A minibinder against Parabacteroides HicB

The surface we want to cover lies on HicB, a Parabacteroides protein annotated for pilus assembly. It takes in several strands, the loops around them and one face of a helix, mixing acidic side chains with tyrosines and small nonpolar patches. Every structure and binding effect here is computed, and none comes from an experiment.

The target sequence: MEIIAIIEKNENNYYQISSDDELQGCCFGGYGYSVAEAKEDFYKSIQEAKEIITERGDEIPKEAEDIKVSFRYDIPALFNYFDWINVSQFAKRAGVNESKMRQYKAGLAYASETTTKKILKTLQDLSKELQTATL

The starting binder, of 74 residues: DLKEEILAELRRLRDEADSVRLIIRDEEGNAVILKAPLESESIMEDSAEFASRMAARHLGKDKDYTIELIPLNQ

Backbone model:
Amino acid sequence: MEIIAIIEKNENNYYQISSDDELQGCCFGGYGYSVAEAKEDFYKSIQEAKEIITERGDEIPKEAEDIKVSFRYDIPALFNYFDWINVSQFAKRAGVNESKMRQYKAGLAYASETTTKKILKTLQDLSKELQTATL
Amino acid sequence: DLKEEILAELRRLRDEADSVRLIIRDEEGNAVILKAPLESESIMEDSAEFASRMAARHLGKDKDYTIELIPLNQ
């Protein structure tokens, strides 16, 4: 079965992962100081959900033996911190649809890992350009 | 309210562990399973808000919840 998990960075610079998907009434969450740590904790919460289900006397569904998690990112914090960046111009540089980028900023949609990588690469390229800029 | 109840429980355990496994159950055995750090008041409040939001979304509002905290890294 597939699970869609949303990664968000809170105001205290910690990562929280949630999902609208459930396994027999149990839902999952992750927490960490890095994305990797939060993902690891999210996987642990899935295993703990299976333990709760078994402890209840229920059987684990066969499709839950092969869980695939698709992580998506909640982007608003990026543009709240860099509030001086023109979102439309940034989207054009990143090769991301402008309307979708506005939705990501507004918290109305969640970016895929691929889109997140485009955004990060654009930030990295901008950083290099700024280091060499002269007036 | 649920956020304040969770926060009170987190505060009680702050001196006993670095974090807790937080499990919120309804009367039917449905559950929300999270990790909550106990590092600071601000982080505990964020965790309680997050947990309350998850419980409302997945278990429903106006339910009798059971809160279980399991200390980690003691």

I will mark target residues as such; all others belong to the binder. Its second strand pairs with the target backbone at Gly25, Cys27 and Gly29, its first strand reaches the target helix, and its second helix lies across the target's strands and loops. Each candidate is built on the best design so far, the current lead, and compared with it.

We begin with alanine in place of Val32, which packs on target Cys27, and glutamine in place of Ile43, which packs on target Asn12 and Tyr14. The interface is predicted to bind far better, making this the current lead. Gln43 keeps that packing and adds a hydrogen bond to target Tyr33, while Ala32 draws back and Met54 settles against target Cys27. An amide plausibly suits this polar, aromatic patch, though the two substitutions share the credit.

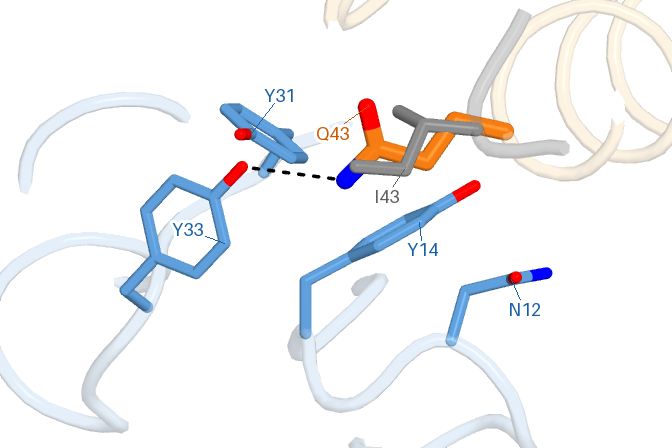
Glutamine in place of Ile43 near target Asn12, Tyr14, Tyr31 and Tyr33, with the old side chain gray, the new one orange and target residues blue. These views use one predicted model apiece and draw its polar contacts as dashes; the text goes by what most predictions agree on, which may be fewer bonds.

Next comes aspartate in place of Glu4, away from the interface, and phenylalanine in place of Leu59, which grazes target Gly25. Predicted affinity is similar, so the lead stays. The ring packs on target Gly25 and Cys27, but Asn30 loses a hydrogen bond to target Arg56, perhaps offsetting the gain.

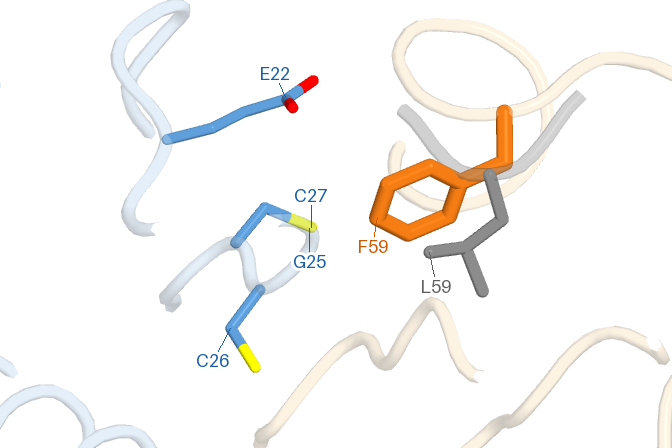
Phenylalanine in place of Leu59, near target Glu22, Gly25, Cys26 and Cys27.

Now pair that same phenylalanine with threonine in place of Asp46, which hydrogen-bonds to target Asn12. Modelled association is on par with the current lead, which stays. Threonine keeps the bond and packs on target Asn10, suggesting that position 46 needs no charge.

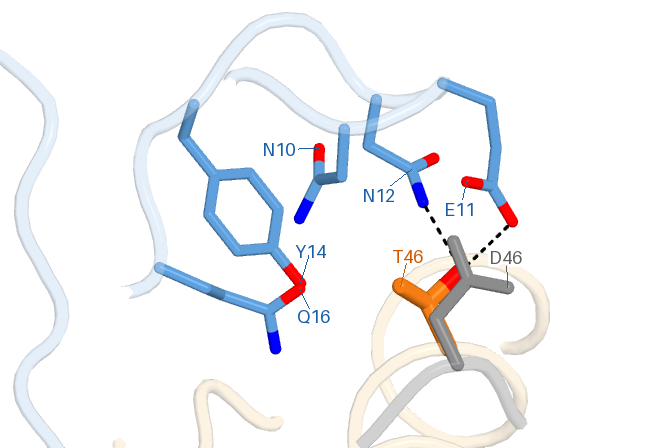
Threonine in place of Asp46, near target Asn10, Asn12 and Tyr14.

Consider glycine in place of Asn30, which touches target Gly25 and Arg56, with leucine in place of Lys35, which packs on target Tyr31 and Asp41. We get a far looser predicted binder. Leucine keeps the packing but offers the aspartate no positive charge, and glycine gives up the hydrogen bond to the arginine and may loosen the strand.

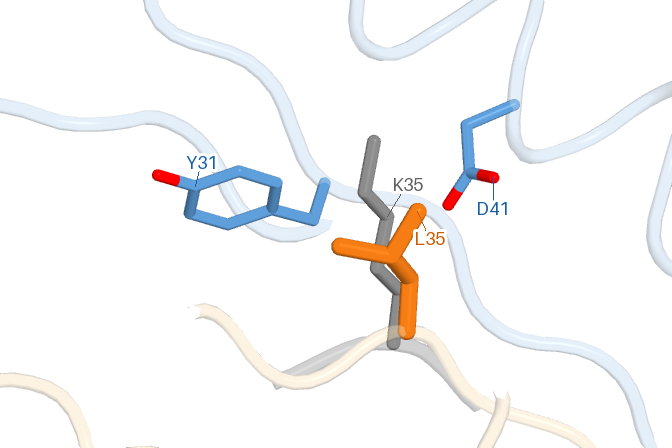
Leucine in place of Lys35, beside target Tyr31 and Asp41.

Ala31 pairs with the backbone of target Cys27 and packs on target Ile52, while Arg57 forms a salt bridge with target Asp20. With methionine in place of Ala31 and threonine in place of Arg57, the computed verdict is strongly unfavorable. The bridge disappears. Methionine adds packing on target Cys26, but Ile33 loses touch with target Ser45 and Glu48, which suggests crowding.

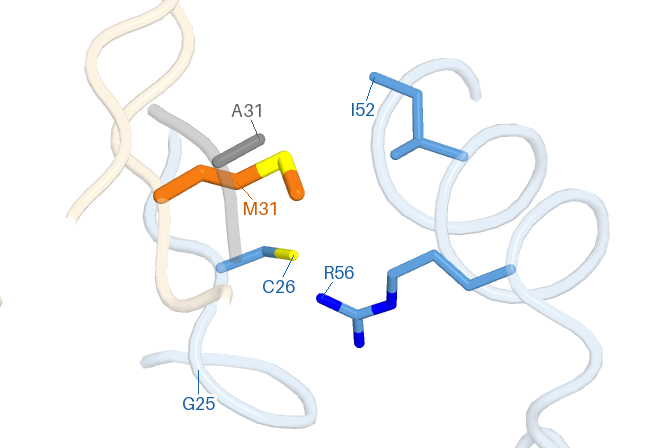
Methionine in place of Ala31, near target Gly25, Cys26, Ile52 and Arg56.

Take methionine in place of Arg21, which bridges to target Asp41 and Glu48, and glutamine in place of Asn30, the partner of target Arg56. This interface is predicted to bind far worse. The binder shifts, losing those salt bridges and its hydrogen bonds to the arginine. Lys35 now bridges to target Asp41, apparently without making up the loss.

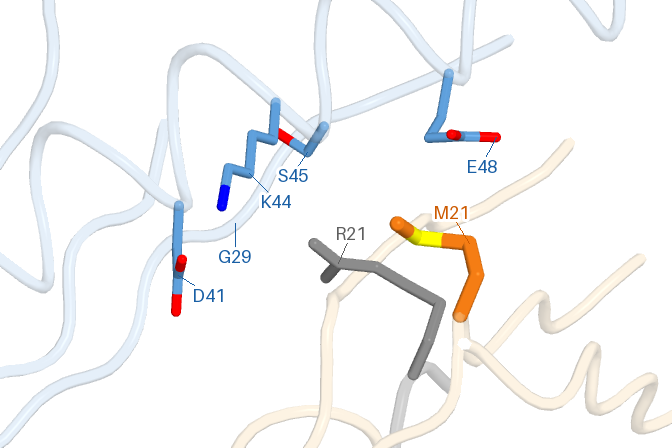
Methionine in place of Arg21, near target Asp41, Lys44, Ser45 and Glu48.

Ile33 pairs with the backbone of target Cys27 and Gly29 and packs on target Ser45, Glu48, Ala49 and Ile52. Here we put alanine in place of Ile33 and methionine in place of neighboring Ala31. Expected affinity is much lower, and no reliable bound structure emerges. Alanine probably leaves a hollow that the methionine cannot fill.

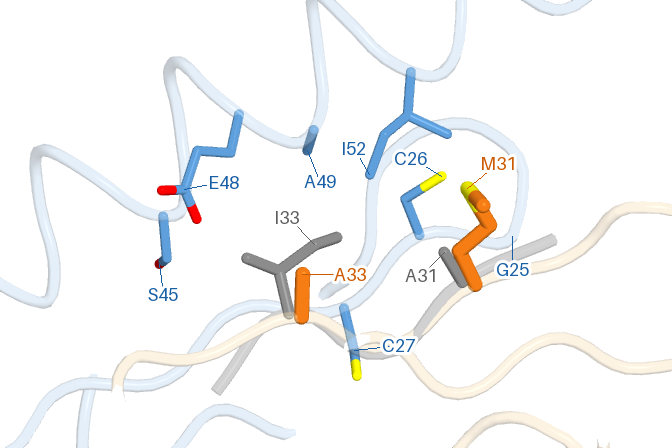
Alanine in place of Ile33 and methionine in place of Ala31, near target Cys27, Ala49 and Ile52.

The next candidate has phenylalanine in place of Ile33 against the target helix, isoleucine in place of Lys35 by target Asp41, tyrosine in place of Asp46 by target Asn12, and histidine in place of Leu59 by target Gly25. Predicted association is heavily disfavored. The docking is uncertain, so an oversized ring at position 33 is only one suspect.

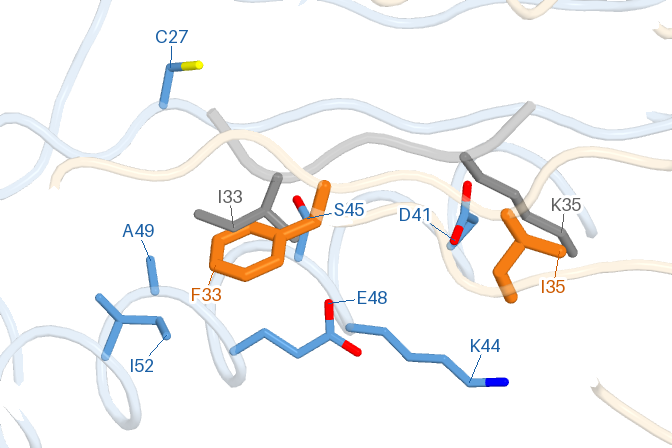
Phenylalanine in place of Ile33 and isoleucine in place of Lys35, near target Asp41, Ser45, Glu48 and Ile52.

Now try serine in place of Arg21 and glutamate in place of Lys35, both facing target Asp41, with proline in place of Ile23, which packs on target Ile52, and leucine in place of Asp46, bonded to target Asn12. The binder is predicted to be far looser and has no dependable placement. Acid would face acid, and proline could disrupt the first strand.

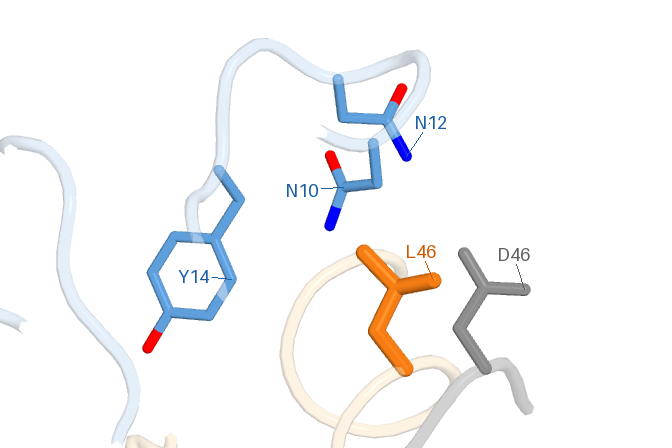
Leucine in place of Asp46, near target Asn10, Asn12 and Tyr14.

What about leucine in place of Ile33, against the target helix, and tyrosine in place of Ser42, which hydrogen-bonds to target Asn12? The prediction is unfavorable. Leucine preserves the strand pairing but misses target Ser45, and tyrosine packs on the asparagine without bonding to it. Either shape may fit less well.

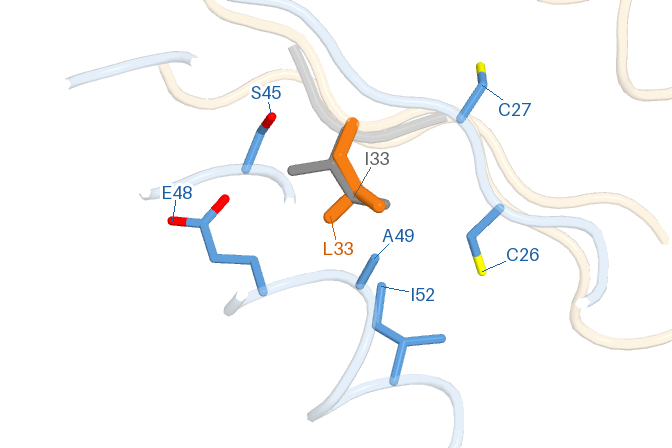
Leucine in place of Ile33, near target Ser45, Glu48, Ala49 and Ile52.

We turn to aspartate in place of Glu4, lysine in place of Arg12 and aspartate in place of Asn73, none in steady contact with the target, plus threonine in place of Asp46, by target Asn12. The interface is predicted to bind better, and all four carry forward in the current lead. Thr46 keeps the hydrogen bond, and Ser47 gains one to target Tyr14. Since the threonine appeared earlier in a neutral candidate, the contacts only partly explain this.

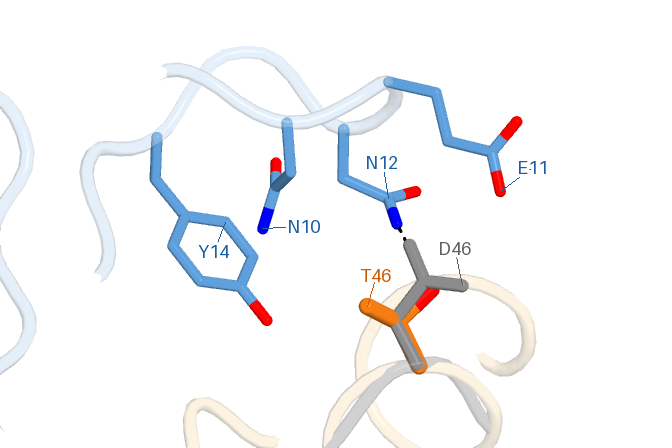
Threonine in place of Asp46, beside target Asn10, Glu11, Asn12 and Tyr14.

On that lead we place histidine in place of Arg21 and proline in place of Arg57, both salt-bridge residues, leucine in place of Ile33 at the target helix, and valine in place of Pro37, which packs on target Tyr14 and Tyr31. Computed affinity is far lower, with no trustworthy complex. Lost charge pairing and a proline within a helix are both plausible causes.

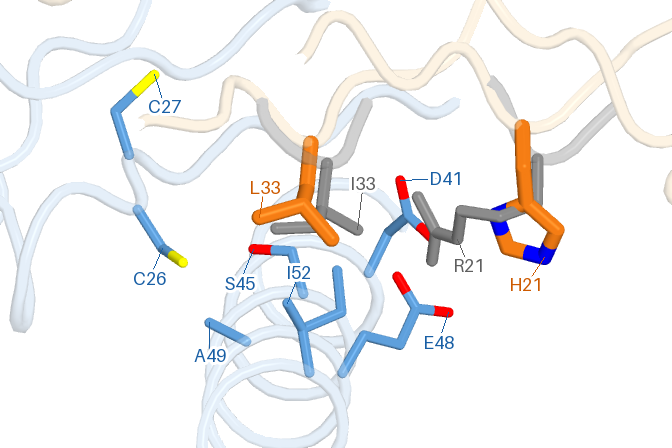
Leucine in place of Ile33 and histidine in place of Arg21, near target Asp41, Ser45, Glu48 and Ile52.

Next is aspartate in place of Ser47, bonded to target Tyr14, and arginine in place of Phe50, which packs on target Gln16 and Ser18. Modelled association is disfavored. Yet aspartate bonds to target Tyr14 and Gln16, and arginine to the backbone of target Ile17 and Gly30. Burying charges may cost more than these bonds return, and the packing on target Ser18 is gone.

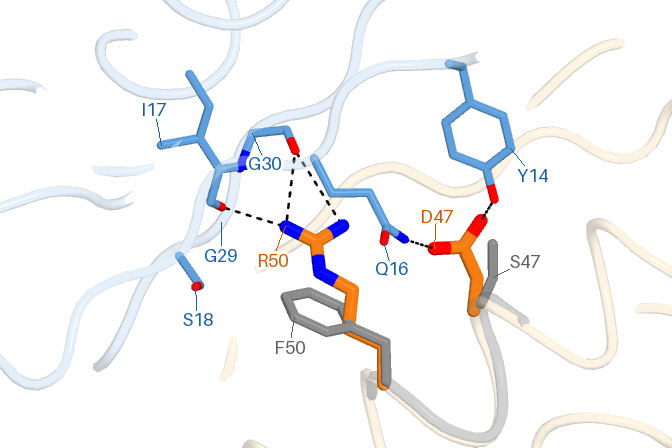
Arginine in place of Phe50 and aspartate in place of Ser47, near target Tyr14, Gln16, Ile17, Ser18 and Gly30.

Another candidate combines alanine in place of Asn30, by target Arg56, leucine in place of Lys35 and glycine in place of Pro37, both on target Tyr31, and tryptophan in place of Phe50, on target Gln16. It is a much looser binder by prediction, and its position is unresolved. Changing positions 30 and 35 together also fared poorly before, so we cannot single out the tryptophan.

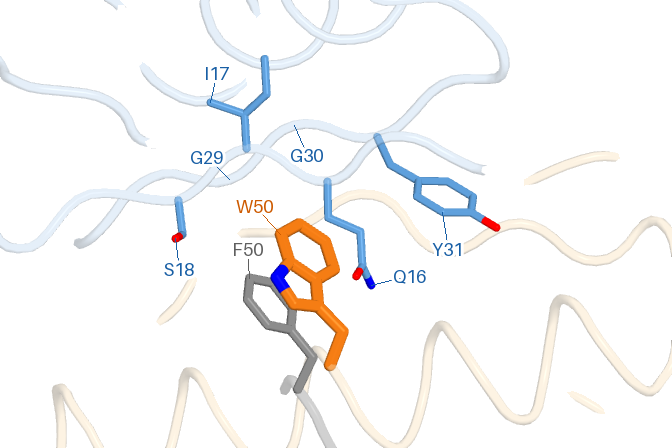
Tryptophan in place of Phe50, near target Gln16, Ile17, Ser18 and Tyr31.

Now take tyrosine in place of Lys35, on target Tyr31 and Asp41, and aspartate in place of Gln43, which touches target Asn12, Tyr14 and Tyr33. The computed effect is strongly unfavorable. Tyrosine keeps the packing, but aspartate seems too short to hold its partners. Glu39 and Ser47 also lose their hydrogen bonds to target Tyr33 and Tyr14.

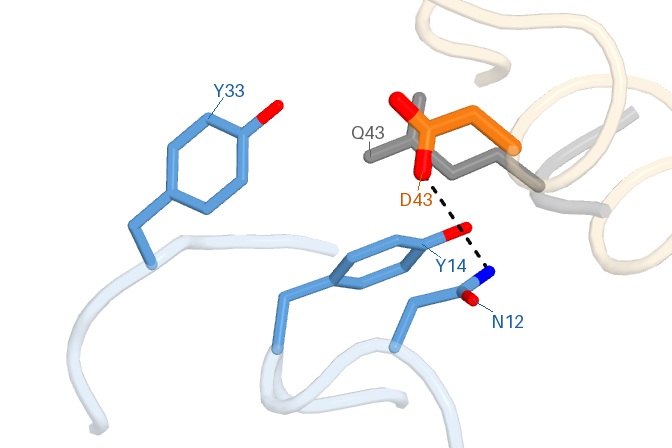
Aspartate in place of Gln43, near target Asn12, Tyr14 and Tyr33.

Then we have glycine in place of Ser19, off the interface, histidine in place of Ala31, on target Ile52, arginine in place of Lys35, by target Asp41, and alanine in place of Leu59, near target Gly25. The interface is expected to bind far worse, and no convincing arrangement appears. Position 35 stays positive, so crowding at 31 or a loosened strand may matter more.

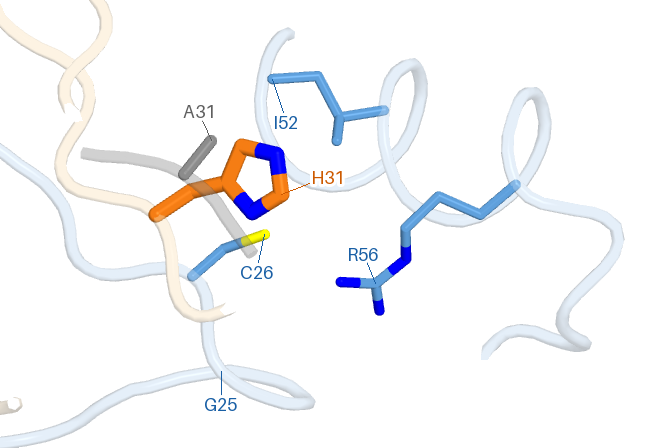
Histidine in place of Ala31, near target Gly25, Cys26, Ile52 and Arg56.

Consider aspartate in place of Arg21, facing the target's acids, glutamate in place of Ala31, on target Ile52, valine in place of Ala32, grazing target Cys27, and glutamate in place of Thr46, bonded to target Asn12. Predicted affinity is far lower, and the binding mode is unclear. Added negative charge probably meets repulsion on this acidic surface.

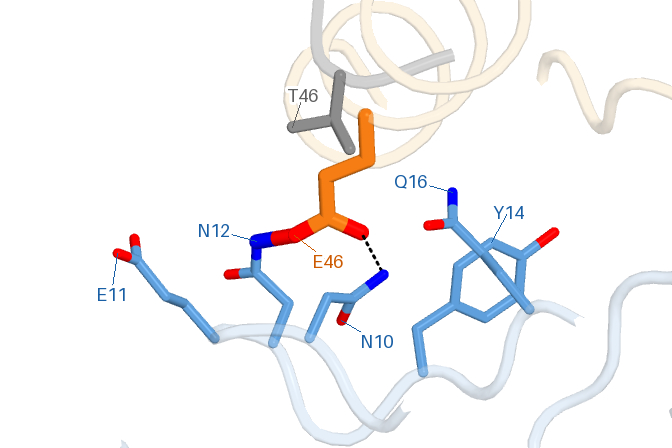
Glutamate in place of Thr46, near target Asn10, Glu11, Asn12 and Tyr14.

Here is tryptophan in place of both Ala31, on target Ile52, and Lys35, on target Tyr31, with asparagine in place of Thr46, by target Asn12, and lysine in place of Arg57, bridged to target Asp20. Modelled association is strongly disfavored, without a credible docked structure. The bulky rings may prevent the strand from pairing.

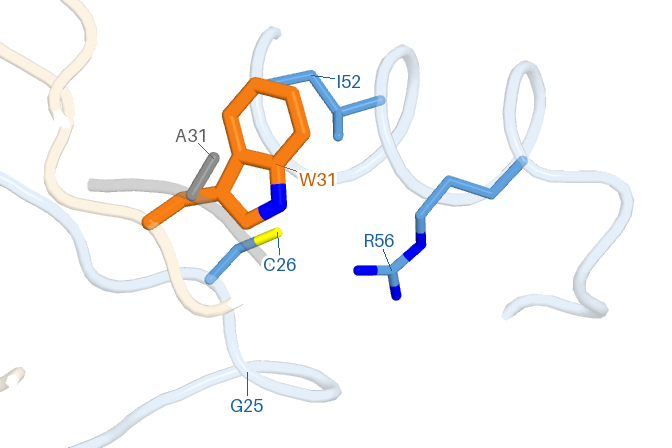
Tryptophan in place of Ala31, near target Gly25, Cys26, Ile52 and Arg56.

Take glutamine in place of Arg11, off the interface, tyrosine in place of Arg25, grazing target Ile52, arginine in place of Phe50, on target Gln16 and Ser18, and lysine in place of His58, which hydrogen-bonds to target Ser19 and Glu22. The predicted binder is far looser. Tyrosine packs on target Ile52, but arginine again leaves target Ser18, and lysine trades histidine's bonds for one to the backbone of target Asp20. Losing both rings likely outweighs the gains.

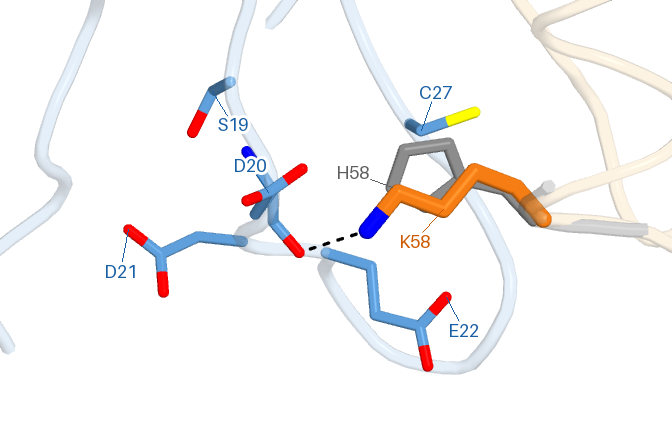
Lysine in place of His58, near target Ser19, Asp20, Glu22 and Cys27.

The best design overall therefore carries Asp4, Lys12, Ala32, Gln43, Thr46 and Asp73. It is predicted to bind far better than the start, with a confidently modelled interface.

Its sequence: DLKDEILAELRKLRDEADSVRLIIRDEEGNAAILKAPLESESQMETSAEFASRMAARHLGKDKDYTIELIPLDQ

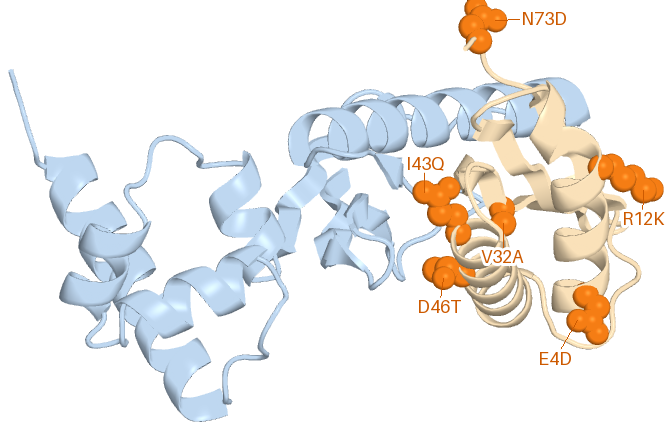
The final complex, with the target pale blue, the binder pale orange and side chains that differ from the start as orange spheres.

So what does this target want? Substitutions always came in groups, so each preference is an inference. The predictions favor a strand paired with target Cys27 and Gly29, with small residues at 31 and 32, isoleucine at 33 against the target helix, and Asn30 reaching target Arg56. They favor positive side chains at 21, 35 and 57, facing target Asp41, Glu48 and Asp20.

Along the binder's second helix, they favor glutamine at 43 beside target Tyr14 and Tyr33, small hydroxyl side chains at 42, 46 and 47, phenylalanine at 50 over target Gln16 and Ser18, and histidine at 58 by target Glu22. They disfavor bulk at 31, reshaping 33, arginine at 50, new prolines in strands or helices, and neutral or negative replacements opposite the target's acids.